# A minibinder for mung bean lipid-transfer protein 1

The target was non-specific lipid-transfer protein 1 from Vigna radiata var. radiata.

Target sequence: MTCGQVQGNLAQCIGFLQKGGVVPPSCCTGVKNILNSSRTTADRRAVCSCLKAAAGAVRGINPNNAEALPGKCGVNIPYKISTSTNCNSIN

Starting binder sequence: SFLRRRRRRRIARRAIRILRRLARRFDIDPSLRKALNAQMDKVEENPTPETIDILRIMAKWAAKNFLEKAKSPKARKEAKKLIKEFYKTIKKLA

Modelled complex:
Amino acid sequence: MTCGQVQGNLAQCIGFLQKGGVVPPSCCTGVKNILNSSRTTADRRAVCSCLKAAAGAVRGINPNNAEALPGKCGVNIPYKISTSTNCNSIN
Amino acid sequence: SFLRRRRRRRIARRAIRILRRLARRFDIDPSLRKALNAQMDKVEENPTPETIDILRIMAKWAAKNFLEKAKSPKARKEAKKLIKEFYKTIKKLA
């Protein structure tokens, strides 16, 4: 999965990531698509790197909302999504 | 006010025209293109600070994609010029 694909799947999440509130169903579809395309350790580390780059490139993303997003979509991600996450520690 | 809202709509339409040129010229990721087009439509219908801020963020994500798809130095220079022009235009909505 490329960083362009990661960004495309998360594009509908930007409103929530910025301001919180209701997570659109299309945002959760994108989150699930990313999870379902991340079957190997290498895939998950690559997605982690893309997420860090996307978060670091934009000042309007609330890190608390980014951390909360998987839970609000009903998916279980066993690591924190933040600019400080060590992507090499993800299995 | 009516005049402030009309000015916002006019400037937003100009910025969107630049983004549509970029999206037409460079074959970026289909999911990102679809999301970007949808957000441009939302801003055209209702150019609020919120809809514009979402577009601004989405455009930053897309900018790397546009530059990646610009295969020649000439195409990359033009993509950079259009991205810069977009941000110069949308900054007027402050």

All structures and binding effects described here were computed, not measured.

1. The first variant changed Lys69 to Asn in helix 3 of the starting binder, which served as the template. The lysine had no lasting contact with the target. The variant came out about level in the prediction and was not kept. Asn69 made no lasting contact either, which probably explains why the exchange mattered little.

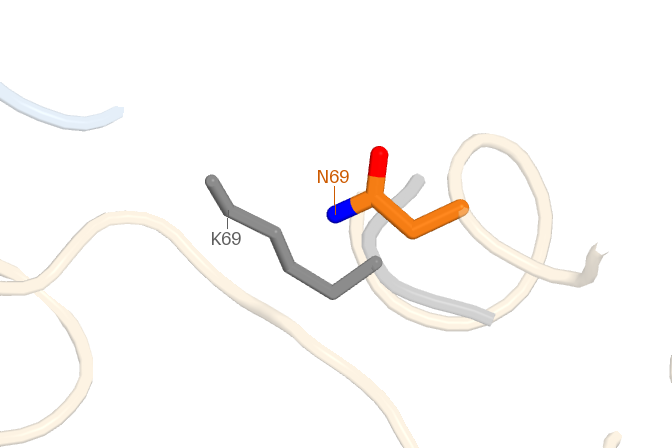
Binder Lys69 to Asn, with the old side chain gray and the new one orange; target residues, blue in close-ups, are too distant to appear here. The close-ups each come from a single predicted structure, whose polar contacts are dashed; a bond that most other predictions lack is treated as absent in the text.

2. Ile54 to Asn altered a helix 3 residue that rested against the target's Ile14 and Gly15. This variant came out behind the template in the prediction. Asn54 only grazed those residues and the target's Gln18, suggesting that a polar amide covered this nonpolar patch less well than isoleucine.

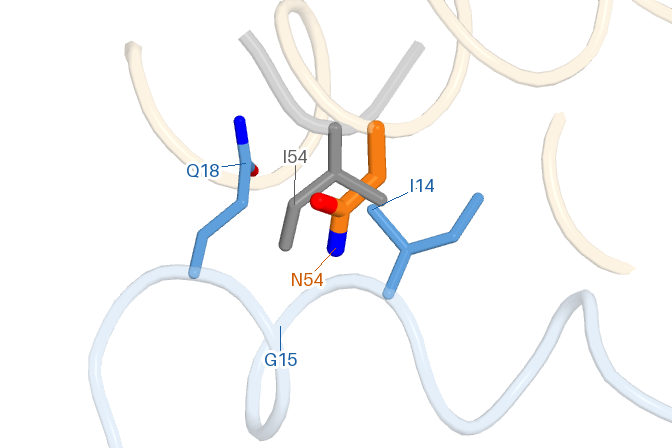
Binder Ile54 to Asn, beside target Ile14, Gly15 and Gln18.

3. Lys60 to Glu reversed the charge of a helix 3 residue lying against the target's Val58. The prediction put the variant ahead, and it became the template. Glu60 still touched Val58, and the gains appeared nearby. Binder Asp53 hydrogen-bonded to target Gln18, binder Arg56 bonded to the backbone of target Arg59, and binder Trp61 reached target Ile61. An acidic group may have helped this strongly basic binder settle near the target's arginine.

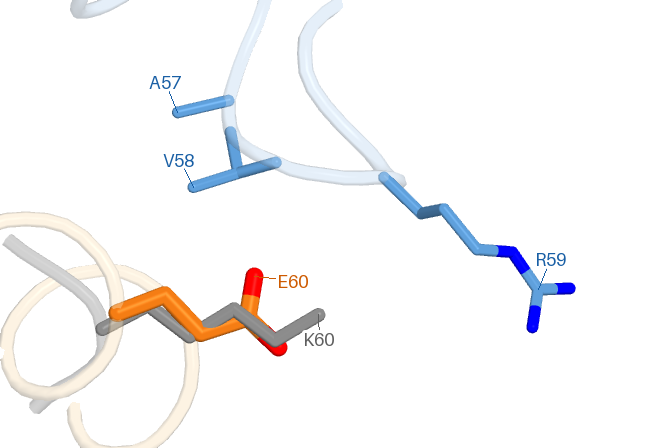
Binder Lys60 to Glu, with target Ala57, Val58 and Arg59.

4. Trp61 to Ile replaced a helix 3 residue that touched the target's Gln7, Leu10, Ile14, Ala54 and Ile61. The tryptophan also hydrogen-bonded to Gln7 through its backbone, and to the backbone of Ala54 through its side chain. In the prediction the variant fell far behind. It could not be placed reliably on the target, so its contacts were unknown. Isoleucine was presumably too small to stand in for the broad indole ring.

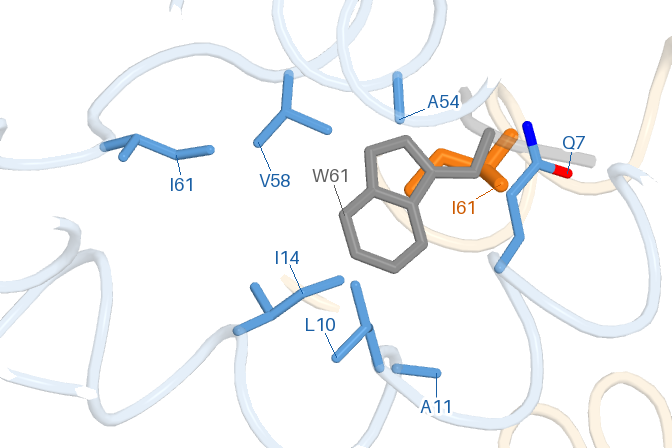
Binder Trp61 to Ile, among target residues including Gln7, Leu10, Ile14 and Ala54.

5. Trp61 to Phe put a smaller aromatic ring in place of the indole that spanned the target helices bearing Ile14 and Ala54. The result was far behind the template in the prediction. Phe61 kept the backbone bond to target Gln7 and touched Gln7, Ile14, Ala54 and Val58, but lost the target's Leu10 and Ile61 and the hydrogen bond to Ala54. Aromatic character alone was apparently not enough.

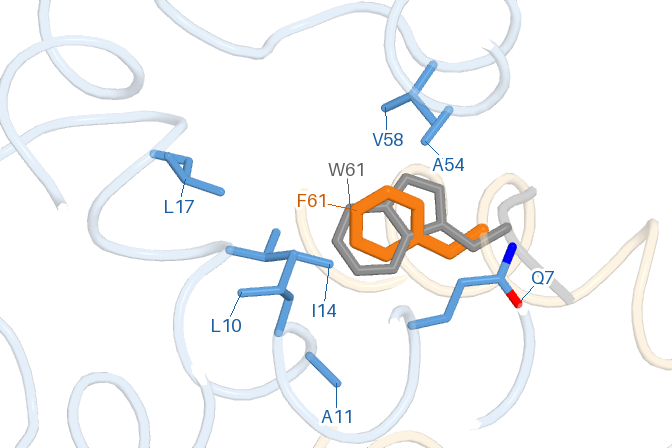
Binder Trp61 to Phe, with target residues including Gln7, Ile14, Ala54 and Val58.

6. Asp29 to Asn removed the charge from a binder loop residue that met the target's Gly4 and Gln5. The prediction placed this variant far behind. Asn29 retained only Gly4, and binder Leu32 lost touch with target Gln7 and Gly8. Since the two side chains are similar in size, charge was the likely cause: Gly4 and Gln5 lie near the start of a target helix, where free backbone NH groups tend to favor a carboxylate.

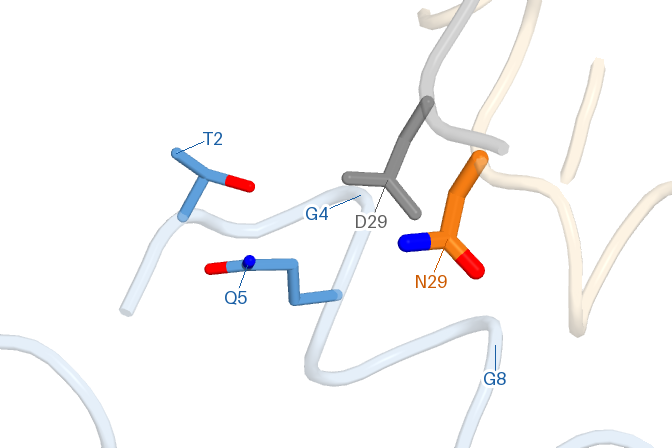
Binder Asp29 to Asn, near target Thr2, Gly4, Gln5 and Gly8.

7. Trp61 to Asn introduced a small polar side chain where the indole had touched the target's Leu10, Ile14 and Ala54. It came out far behind in the prediction, and no dependable bound arrangement emerged. Asparagine can donate a hydrogen bond, as tryptophan does, but it probably lacked the reach and nonpolar surface for this site.

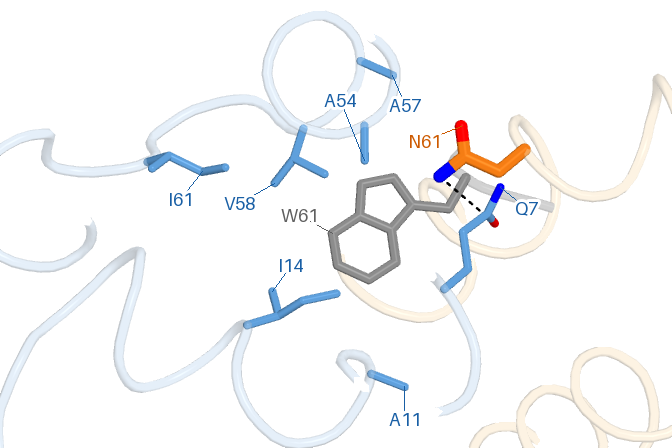
Binder Trp61 to Asn, with target residues including Gln7, Ile14 and Ala54.

8. Trp61 to Leu set an aliphatic side chain at the same site, where the indole had bonded to the backbone of target Ala54. The variant finished far behind in the prediction. Leu61 touched only the target's Gln7 and Val58, and the bond from binder Arg56 to target Arg59 disappeared. Hydrophobicity without the indole's size and NH group seemed insufficient to seat the helix.

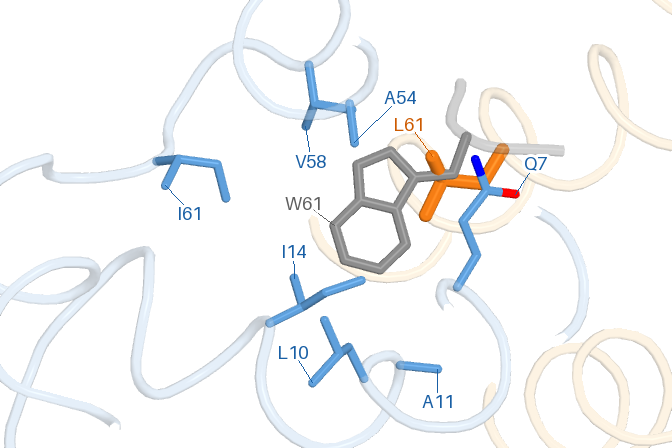
Binder Trp61 to Leu, with target residues including Gln7, Ala54 and Val58.

9. Ile57 to Leu moved the branch point of a helix 3 side chain nestled against the target's Ile14, Gln18 and Val58. This left the variant far behind in the prediction. Leu57 kept the same partners, so its own contacts did not explain the drop. Elsewhere, binder Leu32, Glu50 and Ile54 parted from target Gln7, Lys19 and Ile14, respectively. Isoleucine's branch at the beta carbon may have set the fit of the wider interface.

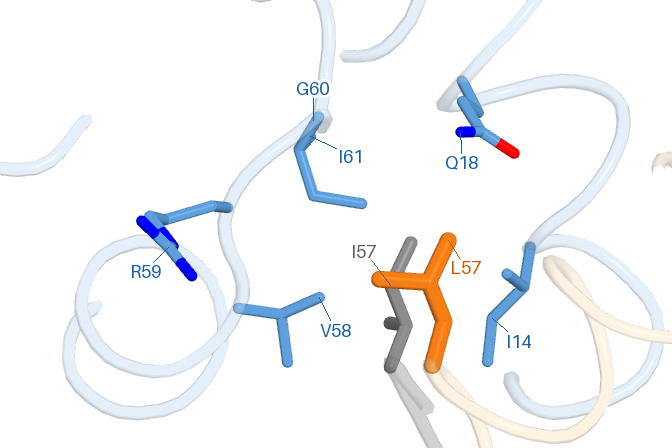
Binder Ile57 to Leu, facing target residues including Ile14, Gln18 and Val58.

10. Asp29 to Glu lengthened the acidic loop residue beside the target's Gly4 and Gln5. The variant came out behind in the prediction, though by less than the asparagine variant. Glu29 held both contacts, but binder Trp61 lost target Ile61, and binder Arg56 drew close to the like-charged target Arg59. Both the charge and the short reach of aspartate appeared to matter.

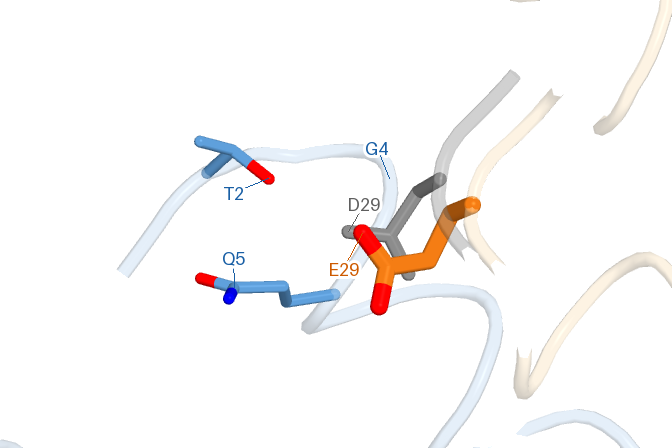
Binder Asp29 to Glu, beside target Thr2, Gly4 and Gln5.

11. Met58 to Leu exchanged a helix 3 residue that lay against the target's Ala11 and Ile14. Coming out slightly ahead in the prediction, this variant became the template, which now carried Glu60 and Leu58. The leucine touched the same residues, while a hydrogen bond from binder Asn65 to target Gln7 was lost. The contacts did not account for the small gain, although a less flexible side chain may have suited the patch.

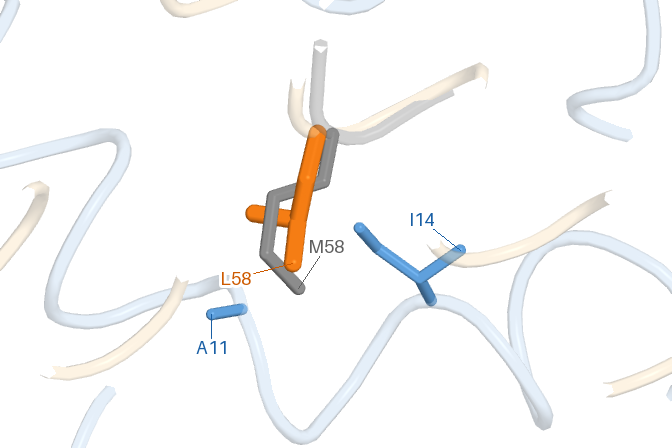
Binder Met58 to Leu, with target Ala11 and Ile14.

12. Trp61 to Phe was made in the new template, where the indole still reached the target's Gln7, Leu10, Ile14, Ala54 and Ile61. The prediction had it far behind. Phe61 touched target Gln7, Ala54 and Val58 but made neither of the tryptophan's hydrogen bonds. The preference for an indole seemed to hold whether binder position 58 was methionine or leucine.

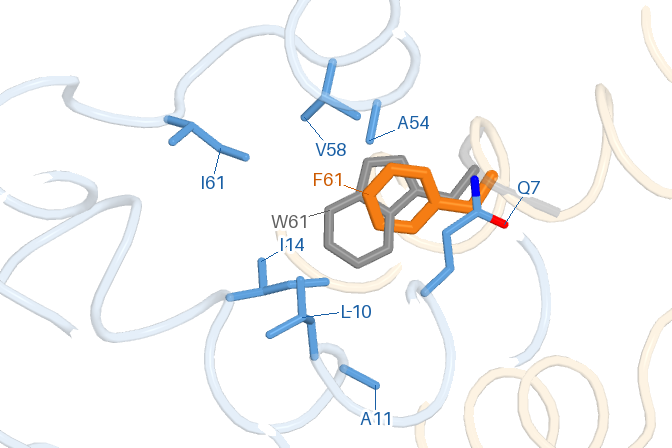
Binder Trp61 to Phe, among target residues including Gln7, Leu10, Ala54 and Val58.

13. Lys34 to Asp reversed a charge in helix 2, at a residue with no persistent target contact. Variant and template were about even in the prediction, and the template was retained. Asp34 likewise had no stable partner. Binder Asp29 gained hydrogen bonds to target Thr2 and the backbones of Gly4 and Gln5 while fitting less closely against Gln5, so extra modelled bonds did not guarantee an advantage.

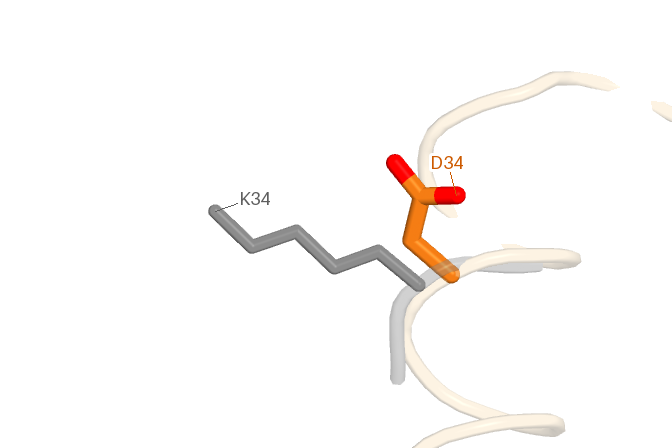
Binder Lys34 to Asp, with no target residue near enough to be drawn.

14. Ile57 to Thr placed a smaller, more polar residue where isoleucine had met the target's Ile14, Gln18 and Val58. In the prediction it came out behind. Thr57 kept Ile14 and Val58 but lost Gln18, and binder Arg56 no longer bonded to target Arg59. Threonine shares isoleucine's beta branch, which may be why the setback was milder than with leucine, although the templates differed.

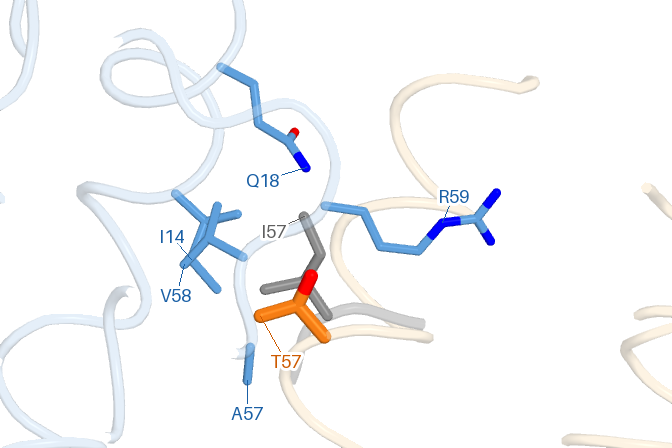
Binder Ile57 to Thr, with target residues including Ile14, Gln18 and Val58.

15. Ser31 to Tyr enlarged a helix 2 residue that sat against the target's Gly8. The variant ended up behind the template in the prediction. Tyr31 touched target Gln5 instead, while binder Leu32 lost target Gln7 and binder Ile57 lost target Gln18. Glycine lets a neighboring helix approach closely, and the ring was probably too bulky for that space.

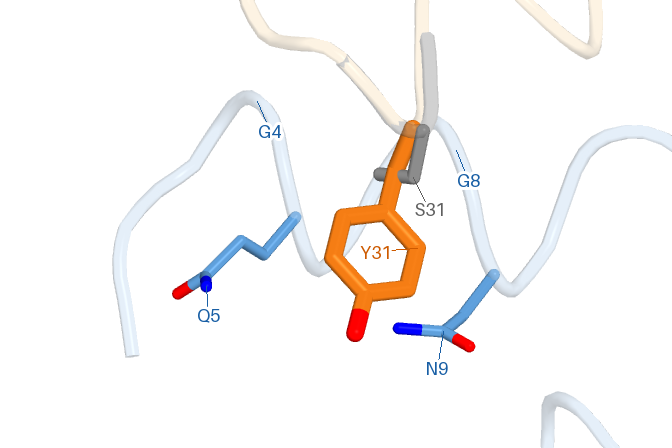
Binder Ser31 to Tyr, near target Gly4, Gln5, Gly8 and Asn9.

16. Ile57 to Asp brought a negative charge to the position that contacted the target's Ile14, Gln18 and Val58. The mutation put the binder far behind in the prediction, with no trustworthy placement on the target. A likely reason was the cost of burying a carboxylate against nonpolar side chains, added to the loss of isoleucine's shape.

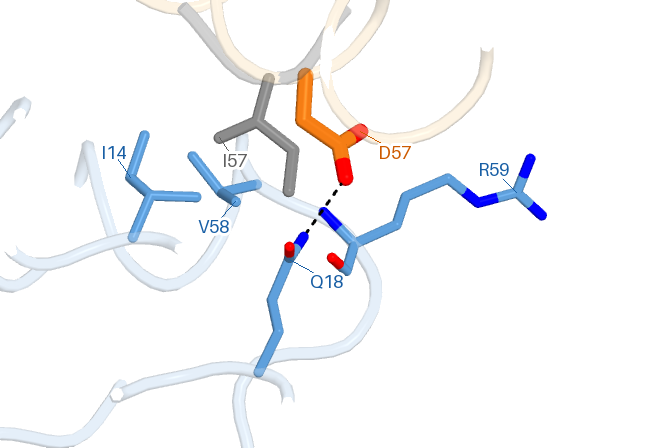
Binder Ile57 to Asp, with target Ile14, Gln18, Val58 and Arg59.

17. Ser31 to Val and Asn46 to Asp were made together. The serine in helix 2 had touched the target's Gly8, whereas the asparagine, in a loop, had no lasting target contact. The pair came out ahead in the prediction and was kept. Val31 touched target Gln5 as well as Gly8, binder Leu32 gained target Gly4, and Asp46 made no lasting contact. A compact valine may have filled space that tyrosine overcrowded, but neither mutation was tested alone, so neither could be given the credit.

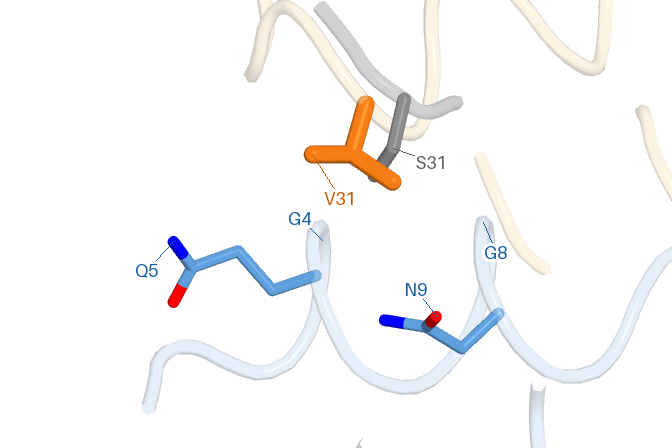
Binder Ser31 to Val, near target Gly4, Gln5, Gly8 and Asn9.

The best design overall combined Ser31 to Val, Asn46 to Asp, Met58 to Leu and Lys60 to Glu. It came out far ahead of the starting binder in the prediction, and its interface was modelled with moderate confidence.

Final binder sequence: SFLRRRRRRRIARRAIRILRRLARRFDIDPVLRKALNAQMDKVEEDPTPETIDILRILAEWAAKNFLEKAKSPKARKEAKKLIKEFYKTIKKLA

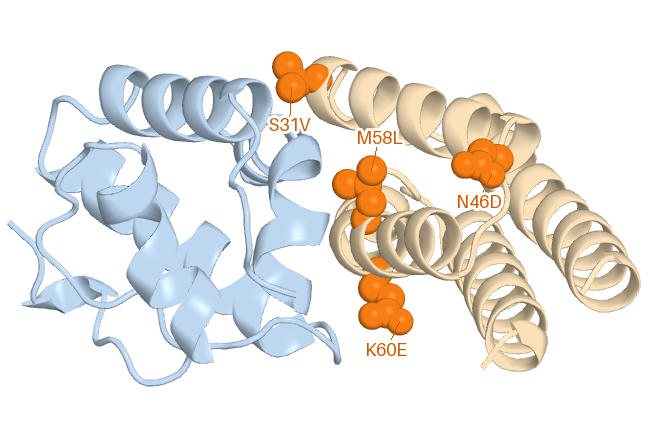
The whole final complex, with the target pale blue, the binder pale orange and the side chains that differ from the start shown as orange spheres.

Against this target, the predictions favored a nonpolar face on binder helix 3, centered on the target's Ile14. Its anchor was Trp61, whose indole bridged two target helices and hydrogen-bonded to the backbone of target Ala54. Beside it, they preferred isoleucine at binder positions 54 and 57 and, slightly, leucine over methionine at 58. At the rim they favored glutamate over lysine at 60, accompanied by hydrogen bonds from binder Asp53 to target Gln18 and from binder Arg56 to the backbone of target Arg59.

Near the target's Gly4, Gln5 and Gly8, the predictions favored a short, acidic Asp29 on the binder, with Leu32 alongside and a compact Val31, the last tested only together with Asp46. The binder changes they argued against were any smaller substitute tried for Trp61, polar residues at 54 or 57, a shifted branch at 57, a neutral or longer side chain at 29, and a bulky ring at 31.